# Designing a minibinder for a copper-binding protein

The target was a copper-binding protein from the bacterial family Sphingomonadaceae, or possibly one domain of it. The binder was a helical protein of 73 residues.

Target sequence: MKLTHSMRAASILLLVPIATGAFAQAGKPSAAAMKTGNGMGAITAVDAKGGTVTIKHGPIPSIGWPAMTMTFKAAPPSLLKGLRSGQRVAFTARAKGMAAEVTAISPH

Starting binder: SSSALRLMRRLFREFVREHPELSPEEAREYYREMRRAYRQFRRAHRGDASEEEERDFFQSPLFLLRQALEENQ

Predicted complex (target, then binder):
Amino acid sequence: MKLTHSMRAASILLLVPIATGAFAQAGKPSAAAMKTGNGMGAITAVDAKGGTVTIKHGPIPSIGWPAMTMTFKAAPPSLLKGLRSGQRVAFTARAKGMAAEVTAISPH
Amino acid sequence: SSSALRLMRRLFREFVREHPELSPEEAREYYREMRRAYRQFRRAHRGDASEEEERDFFQSPLFLLRQALEENQ
């Protein structure tokens, strides 16, 4: 099944209500086109209150990602307990549009 | 920083030129998402990221967007 309109509609709808204030959100974003892969890298920052971790990671060939620095939301946020800048980690990432999440992360 | 915002705007403008399939409305919405991602990055680094770290960071939201657009073709 092609996911072109569902994915763009979900992104657009999430942004448009913020921009206009009067525009109602139209339903949940689709989860259909999420890429998942395993990576390794070094933590450059942890924002426990915001529930994010920034990782300078190596390539993740299974999902076509080059080496780069990326900020991930932790799903769930409790995954960030005990993590610190400078730690090397192994993690499972998933991407949806311009957003990325970690669903598993541990010191390596 | 104002220099990081100018870099982000320049990189995004170049990205939009490479993707004529994007409507102006879609481009504006994706740019707002990129700015939101940058604010999260800045908060995590307490505003102290180096210029190199910021340049490295800007590559990731554009990479993810490019990958998503290519998968929908």
């Amino acid at each position: 099944m092609k996911l072109t309109h569902s994915m763009r509609a979900a992104s657009i709808l999430l942004l448009v209500p913020i921009a206009t204030g009067a525009f109602a959100q139209a339903g949940k974003p689709s989860a259909a086109a999420m890429k998942t892969g395993n990576g390794m890298g070094a933590i450059t920052a942890v924002d426990a209150k915001g529930g994010t971790v920034t990782i300078k990671h190596g390539p993740i060939p299974s999902i076509g990602w080059p080496a780069m620095t990326m900020t991930f939301k932790a799903a769930p946020p409790s995954l960030l307990k005990g993590l610190r800048s400078g730690q090397r980690v192994a993690f499972t990432a998933r991407a949806k549009g311009m957003a990325a999440e970690v669903t598993a992360i541990s010191p390596h | 920083s104002s220099s990081a915002l100018r870099l982000m705007r320049r990189l995004f403008r170049e990205f939009v030129r490479e993707h004529p399939e994007l409507s102006p409305e879609e481009a504006r919405e994706y740019y707002r998402e990129m700015r939101r991602a940058y604010r999260q990055f800045r908060r995590a680094h307490r505003g102290d990221a180096s210029e190199e770290e910021e340049r490295d960071f800007f590559q990731s939201p554009l990479f993810l967007l490019r990958q998503a657009l290519e998968e929908n073709q």

The site spanned target strands carrying Lys35, Thr44, Thr54 and Met68 to Thr71, and loops carrying Ile63 to Pro66 and Met98. The binder faced it with its second and third helices. All structures and binding outcomes described here were computed, not measured.

Each step altered the running best, initially the starting binder, and changes were carried forward only if they improved on it.

## Step 1. Pro24Arg and Arg36Glu

Pro24 and Arg36, in the binder's second helix, had no consistent contact with the target. Changing them to arginine and glutamate was predicted to be harmless but brought no gain. The binder shifted, yet neither new residue engaged the target, which probably explains why even a charge reversal mattered so little.

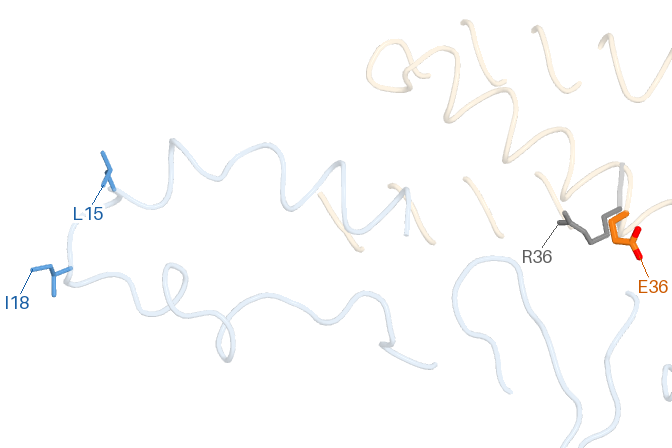
Arg36Glu, with the old side chain in gray, the new one in orange, and target Leu15 and Ile18 in blue. Only one of the repeated predictions is pictured each time, with dashes for its possible hydrogen bonds; the text counts only contacts that most of the models share.

## Step 2. Asp56Asn and Leu65Glu

In the third helix, binder Asp56 grazed target Lys56 and Thr69, while binder Leu65 rested against target Met98. The double change scored far below the running best. The variant could not be placed reliably, so its contacts were unknown. A charge beside a nonpolar methionine may have been costly, but neither change was tested alone.

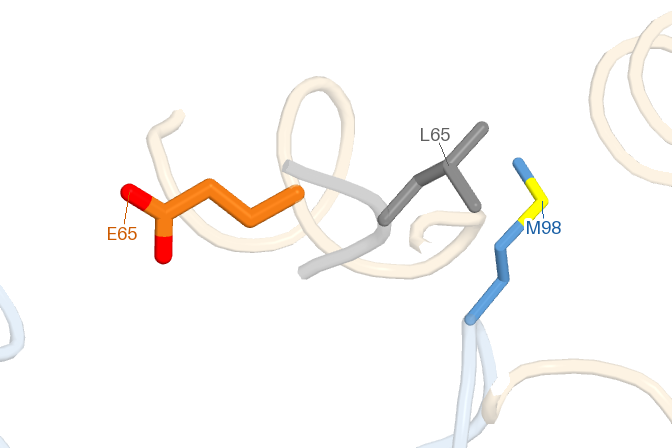
Leu65Glu with target Met98, the variant overlaid on the earlier design's pose.

## Step 3. Pro61Leu and Asn72Gln

Binder Pro61 only brushed target Met98, and binder Asn72, near the end of the same third helix, had no lasting partner. The changes were predicted to strengthen binding greatly, and both entered the running best.

Leu61 nestled against target Met70 and Met98, and Gln72 reached target Ala31. As the pose adjusted, binder Phe57 met target Met70 and binder Asp56 formed a salt bridge with target Lys56. Leucine plausibly covered the methionines better and suited the helix more than proline, although the credit belonged to the pair.

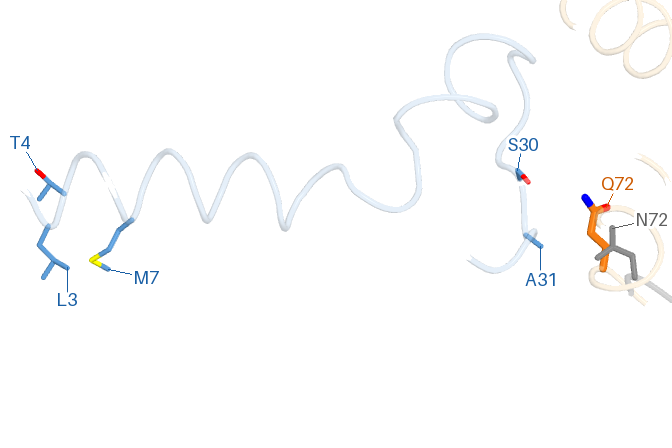
Asn72Gln with target Leu3, Thr4, Met7, Ser30 and Ala31.

## Step 4. Tyr30Ile and Ser60Asn

Binder Tyr30, in the second helix, lightly touched target Met98. Binder Ser60, in the third, lay against target Met68 and Met70 and hydrogen-bonded to the backbone of target Thr69. The predicted effect of replacing them was strongly negative.

Asn60 kept the backbone bond but lost target Met70, and Ile30 met target Leu14. The binder shifted, its Phe41 and His45 losing their hold on target Thr54 and Thr44, respectively. Asparagine may have been too large to sit so near the strand, though Ile30 could also have contributed.

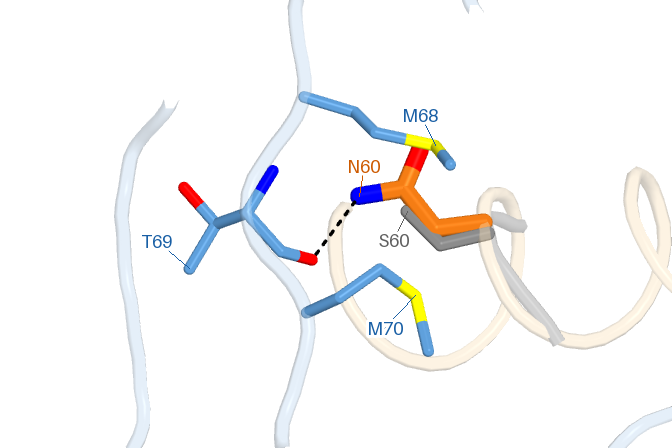
Ser60Asn with target Met68, Thr69 and Met70, the old binder overlaid on the new pose.

## Step 5. Phe41Leu and Phe57His

Binder Phe41, in the second helix, covered target Thr54, and binder Phe57, in the third, covered target Met70 and Thr71. Exchanging them was predicted to be very harmful. Both replacements merely skimmed the surface, and the shifted binder lost its bonds to target Thr44 and Lys56. One or both of the broad, nonpolar rings probably helped seat the helices on the strands.

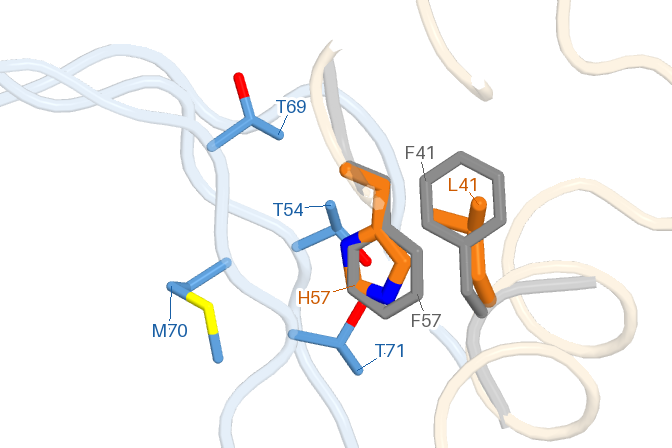
Phe41Leu and Phe57His with target Thr54, Thr69, Met70 and Thr71, the old binder overlaid on the new pose.

## Step 6. Gln67Arg

Binder Gln67, in the third helix, leaned on target Lys35 and hydrogen-bonded to target Trp65 and the backbone of target Ile63. With arginine there, the design scored far below the running best.

Arg67 bonded instead to the backbone of target Gly64, and the binder moved, its Phe57 and Ser60 losing target Met70. Glutamine's amide both donates and accepts hydrogen bonds, whereas the longer arginine side chain only donates, a likely mismatch for this loop.

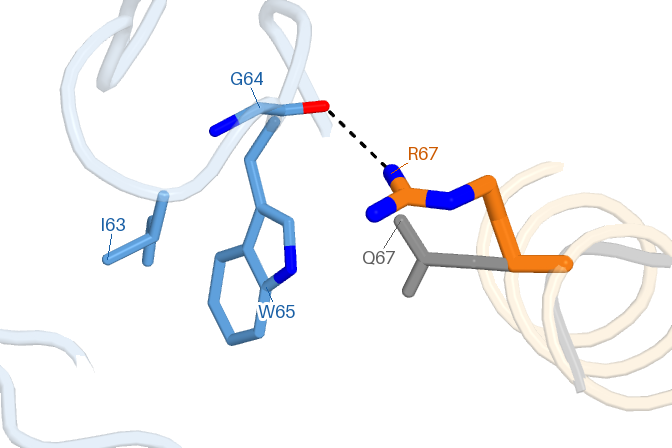
Gln67Arg with target Ile63, Gly64 and Trp65, the old binder overlaid on the new pose.

## Step 7. Leu61Ser and Glu71Asp

Binder Leu61 contacted target Met70 and Met98. Further along the third helix, Glu71 made a salt bridge with target Lys35 and a hydrogen bond to the backbone of target Ala33. Shortening both was predicted to weaken binding sharply.

Ser61 hardly reached target Met98, while Asp71 kept the salt bridge without the backbone bond. Binder Phe57 and Ser60 also slipped off target Met70. Uncovered methionines and a shorter acidic side chain may both have mattered.

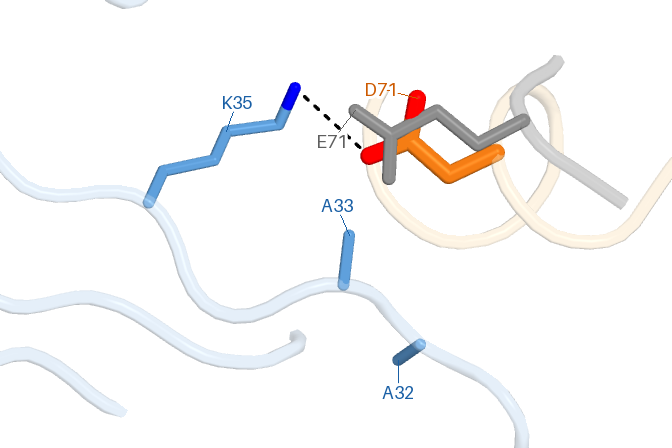
Glu71Asp with target Ala32, Ala33 and Lys35.

## Step 8. Ala37Gln

Binder Ala37, in the second helix, made no regular contact with the target. Glutamine there was predicted to be helpful, and it joined Leu61 and Gln72 in the running best.

Gln37 hydrogen-bonded to the backbone of target Met98, which alanine's methyl group could not do. That bond apparently outweighed the packing lost as the pose shifted, including that of binder Phe63 on target Met68 and binder Leu65 on target Met98.

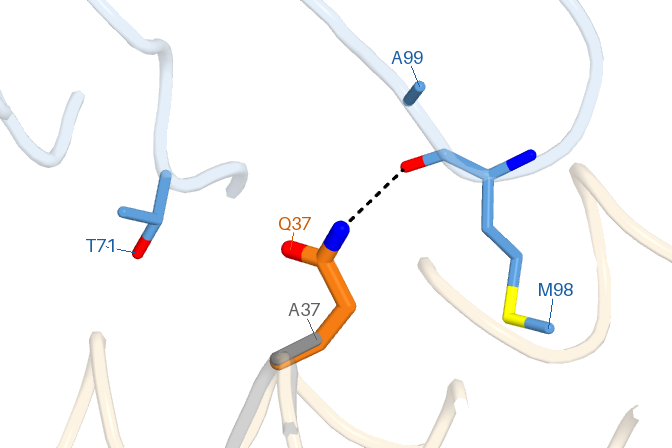
Ala37Gln with target Thr71, Met98 and Ala99.

## Step 9. Gln67Arg

In the updated running best, Gln67 still engaged target Lys35, Ile63 and Trp65. The predicted effect of arginine was negative. Arg67 traded those contacts for a backbone bond to target Gly64 and brought its positive charge near target Lys35, where repulsion was likely. Binder Glu71 and Gln72 also let go of target Ala33 and Ala31.

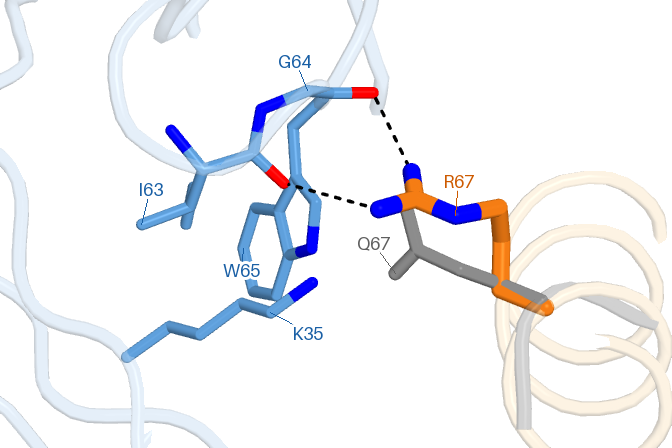
Gln67Arg with target Lys35, Ile63, Gly64 and Trp65, the old binder overlaid on the new pose.

## Step 10. His45Thr and Gln67Arg

Binder His45, in the second helix, hydrogen-bonded to target Thr44 and lay against target Ala45 and Thr54. Binder Gln67 held the target's Trp65 loop. Together, the changes were predicted to be severely harmful.

Thr45 and Arg67 only grazed target Ala45 and Gly64, and binder Gln37 lost its backbone bond. The drop exceeded that from Arg67 alone in step 9, suggesting that histidine's reach and hydrogen bond mattered too.

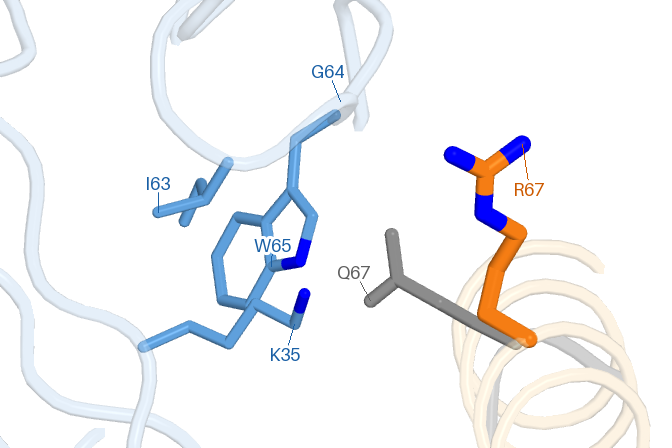
Gln67Arg with target Lys35, Ile63, Gly64 and Trp65.

## Step 11. Met34Phe and Gln67Arg

Binder Met34, in the second helix, sat at the edge of target Met98, while binder Gln67 bonded to target Ile63 and Trp65. This variant scored below the running best. Phe34 made no firmer contact than methionine, and Arg67 settled against target Gly64, bonding to its backbone. The resemblance to step 9 pointed to arginine as the likely cause.

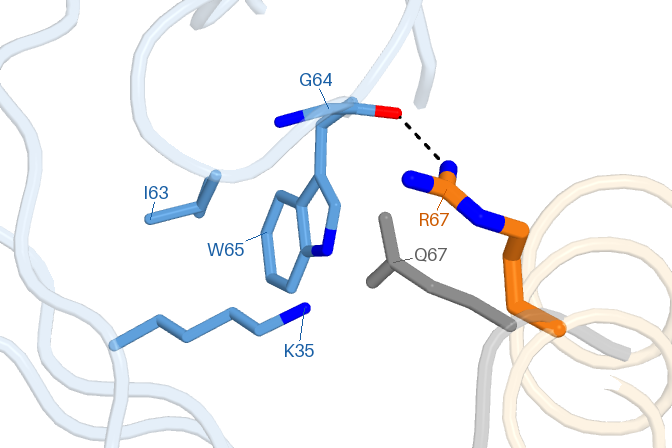
Gln67Arg shown alongside target Lys35 and Ile63 to Trp65.

## Step 12. Asp56Glu and Gln67Arg

Binder Asp56 by now only brushed target Lys56 and Thr69, and binder Gln67 had its usual loop partners. Changing both was predicted to weaken binding.

Glu56 formed a salt bridge with target Lys56. Arg67 bonded to the backbones of target Ile63 and Gly64, but missed target Trp65 and approached the like charge of target Lys35. Backbone bonds alone seemed unable to replace glutamine's fit.

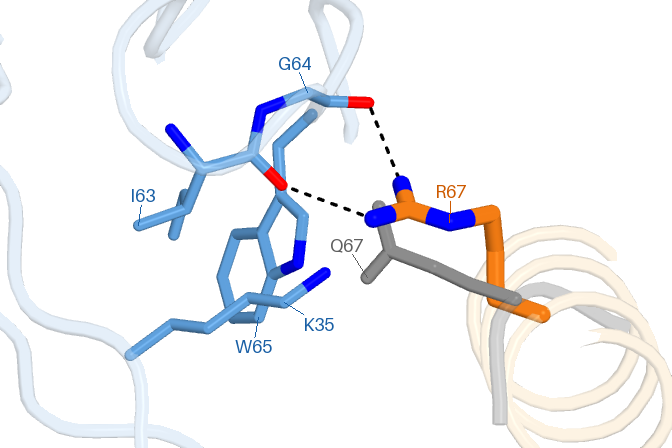
Gln67Arg and the target's Lys35, Ile63, Gly64 and Trp65.

## Step 13. Met34Phe and Gln40Leu

In the binder's second helix, Met34 skimmed target Met98, and binder Gln40 skimmed target Thr52, Thr71 and Lys73. The predicted effect was neutral, so the running best stood. Both replacements stayed peripheral, suggesting that nonpolar groups offered little without close contact. Binder Leu65 regained target Met98, perhaps offsetting contacts lost by binder Gln37 and Gln72.

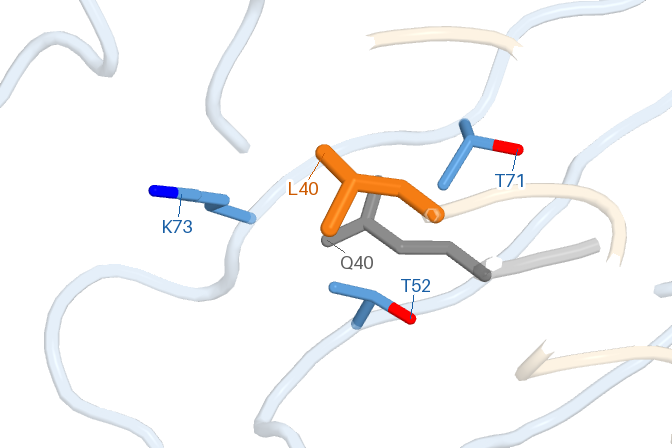
Gln40Leu with target Thr52, Thr71 and Lys73.

## Step 14. Ser50Thr and Gln67Arg

Ser50 lay in a binder loop with no stable target contact, whereas binder Gln67 touched target Lys35, Ile63 and Trp65. The pair of changes was predicted to be harmful. Thr50 remained unengaged, and Arg67 again bonded to target Gly64 near the positive target Lys35, which probably accounted for the loss.

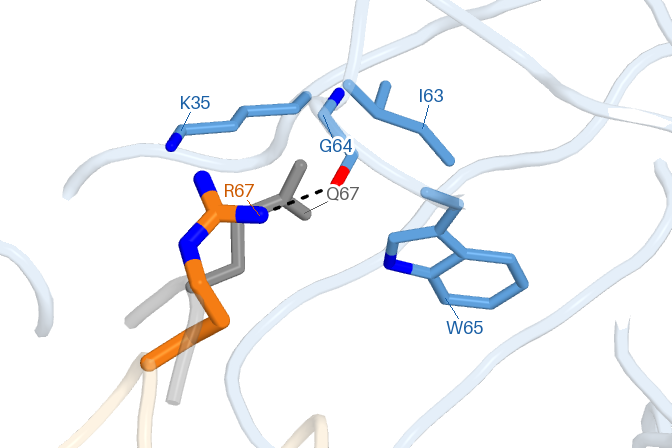
Gln67Arg with target Lys35 and loop residues Ile63 to Trp65.

## Step 15. Ser60His

Binder Ser60 fitted against target Met68 and Met70 while bonding to the backbone of target Thr69. Histidine was predicted to weaken binding greatly.

His60 kept the backbone bond and target Met68, but both it and binder Phe57 lost target Met70. Binder Gln67 also parted from target Lys35 and Trp65. As with asparagine, extra bulk probably prevented close seating even though the hydrogen bond survived.

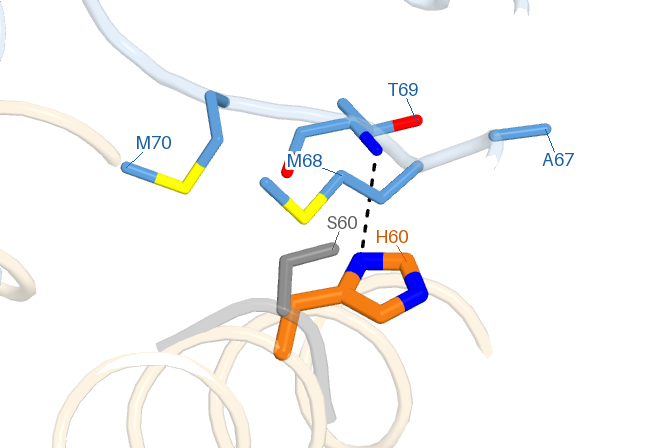
Ser60His with target Ala67, Met68, Thr69 and Met70.

## Step 16. Glu71Ala

Binder Glu71 paired with target Lys35 and bonded to the backbone of target Ala33. The alanine variant scored below the running best. Ala71 found no lasting partner, and neighbouring Gln72 lost target Ala31. The long, negative side chain had likely tethered this end of the helix.

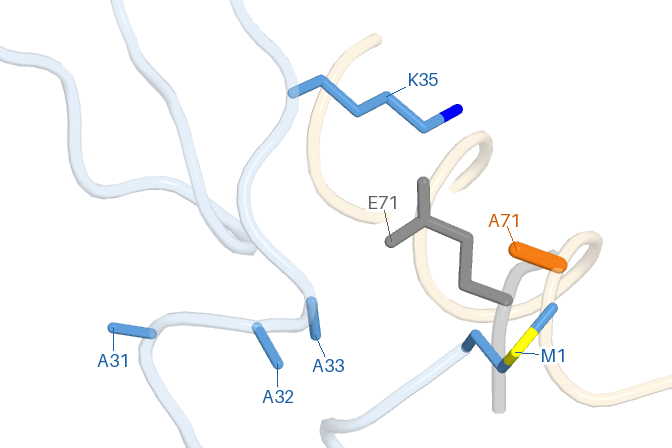
Glu71Ala with target Ala31, Ala32, Ala33 and Lys35.

## Step 17. His45Gly and Asp56Arg

Binder His45 engaged target Thr44, Ala45 and Thr54, while binder Asp56 lay just within reach of target Lys56 and Thr69. The predicted effect of replacing both was negative.

Gly45 scarcely met target Ala45, Arg56 had no consistent partner, and binder Gln37 lost its backbone bond. Removing the histidine ring was a plausible cause, although the contacts did not separate it from the charge reversal.

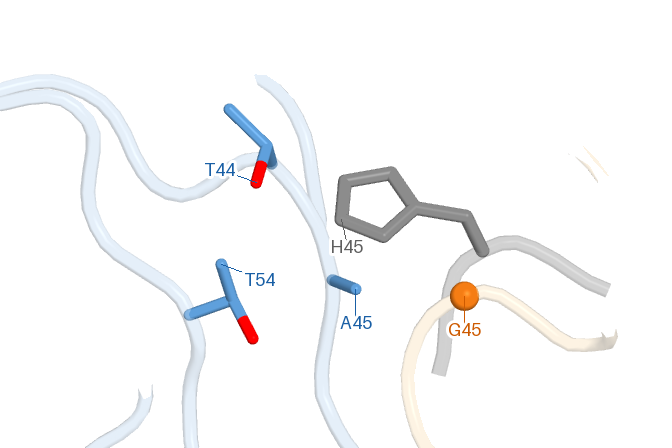
His45Gly with target Thr44, Ala45 and Thr54.

## Step 18. Asp56Glu

Binder Asp56, in faint contact with target Lys56 and Thr69, was lengthened to glutamate. The change was predicted to be harmless but no improvement, and was not kept. Glu56 made a salt bridge with target Lys56, while binder Glu71 lost its bond to target Ala33. These may have cancelled out, or competition from water may have made the bridge worth little.

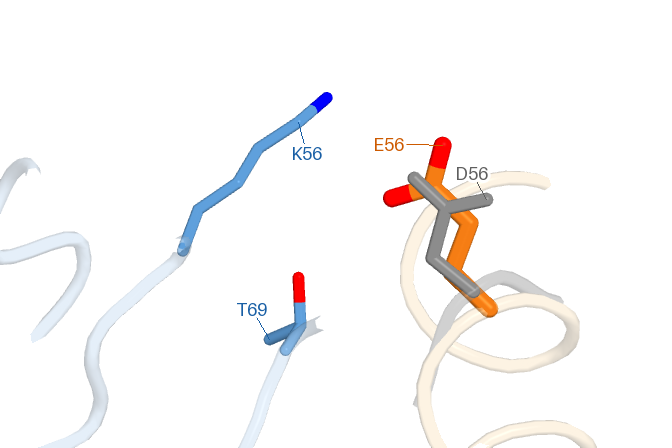
Asp56Glu with target Lys56 and Thr69.

## What this target wants from a binder

The overall best design came from step 8 and carried Ala37Gln, Pro61Leu and Asn72Gln. It scored far above the starting binder, and its interface was predicted with confidence.

Final binder: SSSALRLMRRLFREFVREHPELSPEEAREYYREMRRQYRQFRRAHRGDASEEEERDFFQSLLFLLRQALEEQQ

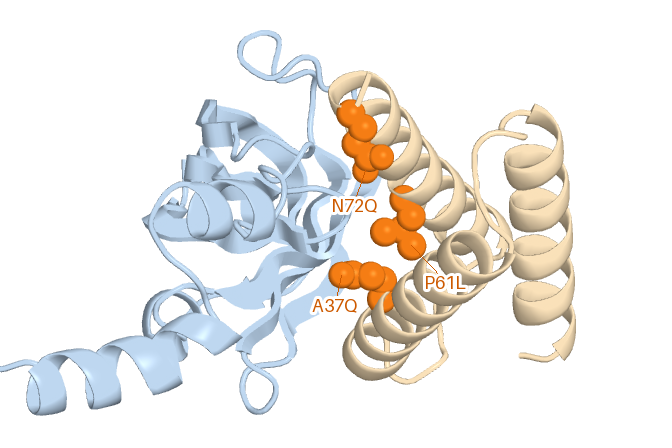
The final complex, with the target in pale blue, the binder in pale orange and the changed side chains as orange spheres.

The predictions favored nonpolar cover over target Met70 and Met98, supplied by binder Phe57, Leu61 and Leu64, with a small serine at binder position 60 against the target strand. Binder Phe41 covered target Thr54. Support for positions 41, 57 and 61 came only from paired changes, as did that for Gln72, and Leu64 was never varied.

Around this patch, they favored polar binder side chains of suitable length: Gln67 for target Ile63 and Trp65, Glu71 for target Lys35 and Ala33, Gln37 for the backbone of target Met98, and probably His45 for target Thr44. The changes tried at binder positions 24, 34, 36 and 40 offered no gain, nor did glutamate at 56.

The predictions argued against arginine at binder position 67, bulk at 60 and loss of the acid at 71. Less directly, they also disfavored a negative charge at 65 and smaller or more polar replacements at 41, 45, 57 and 61.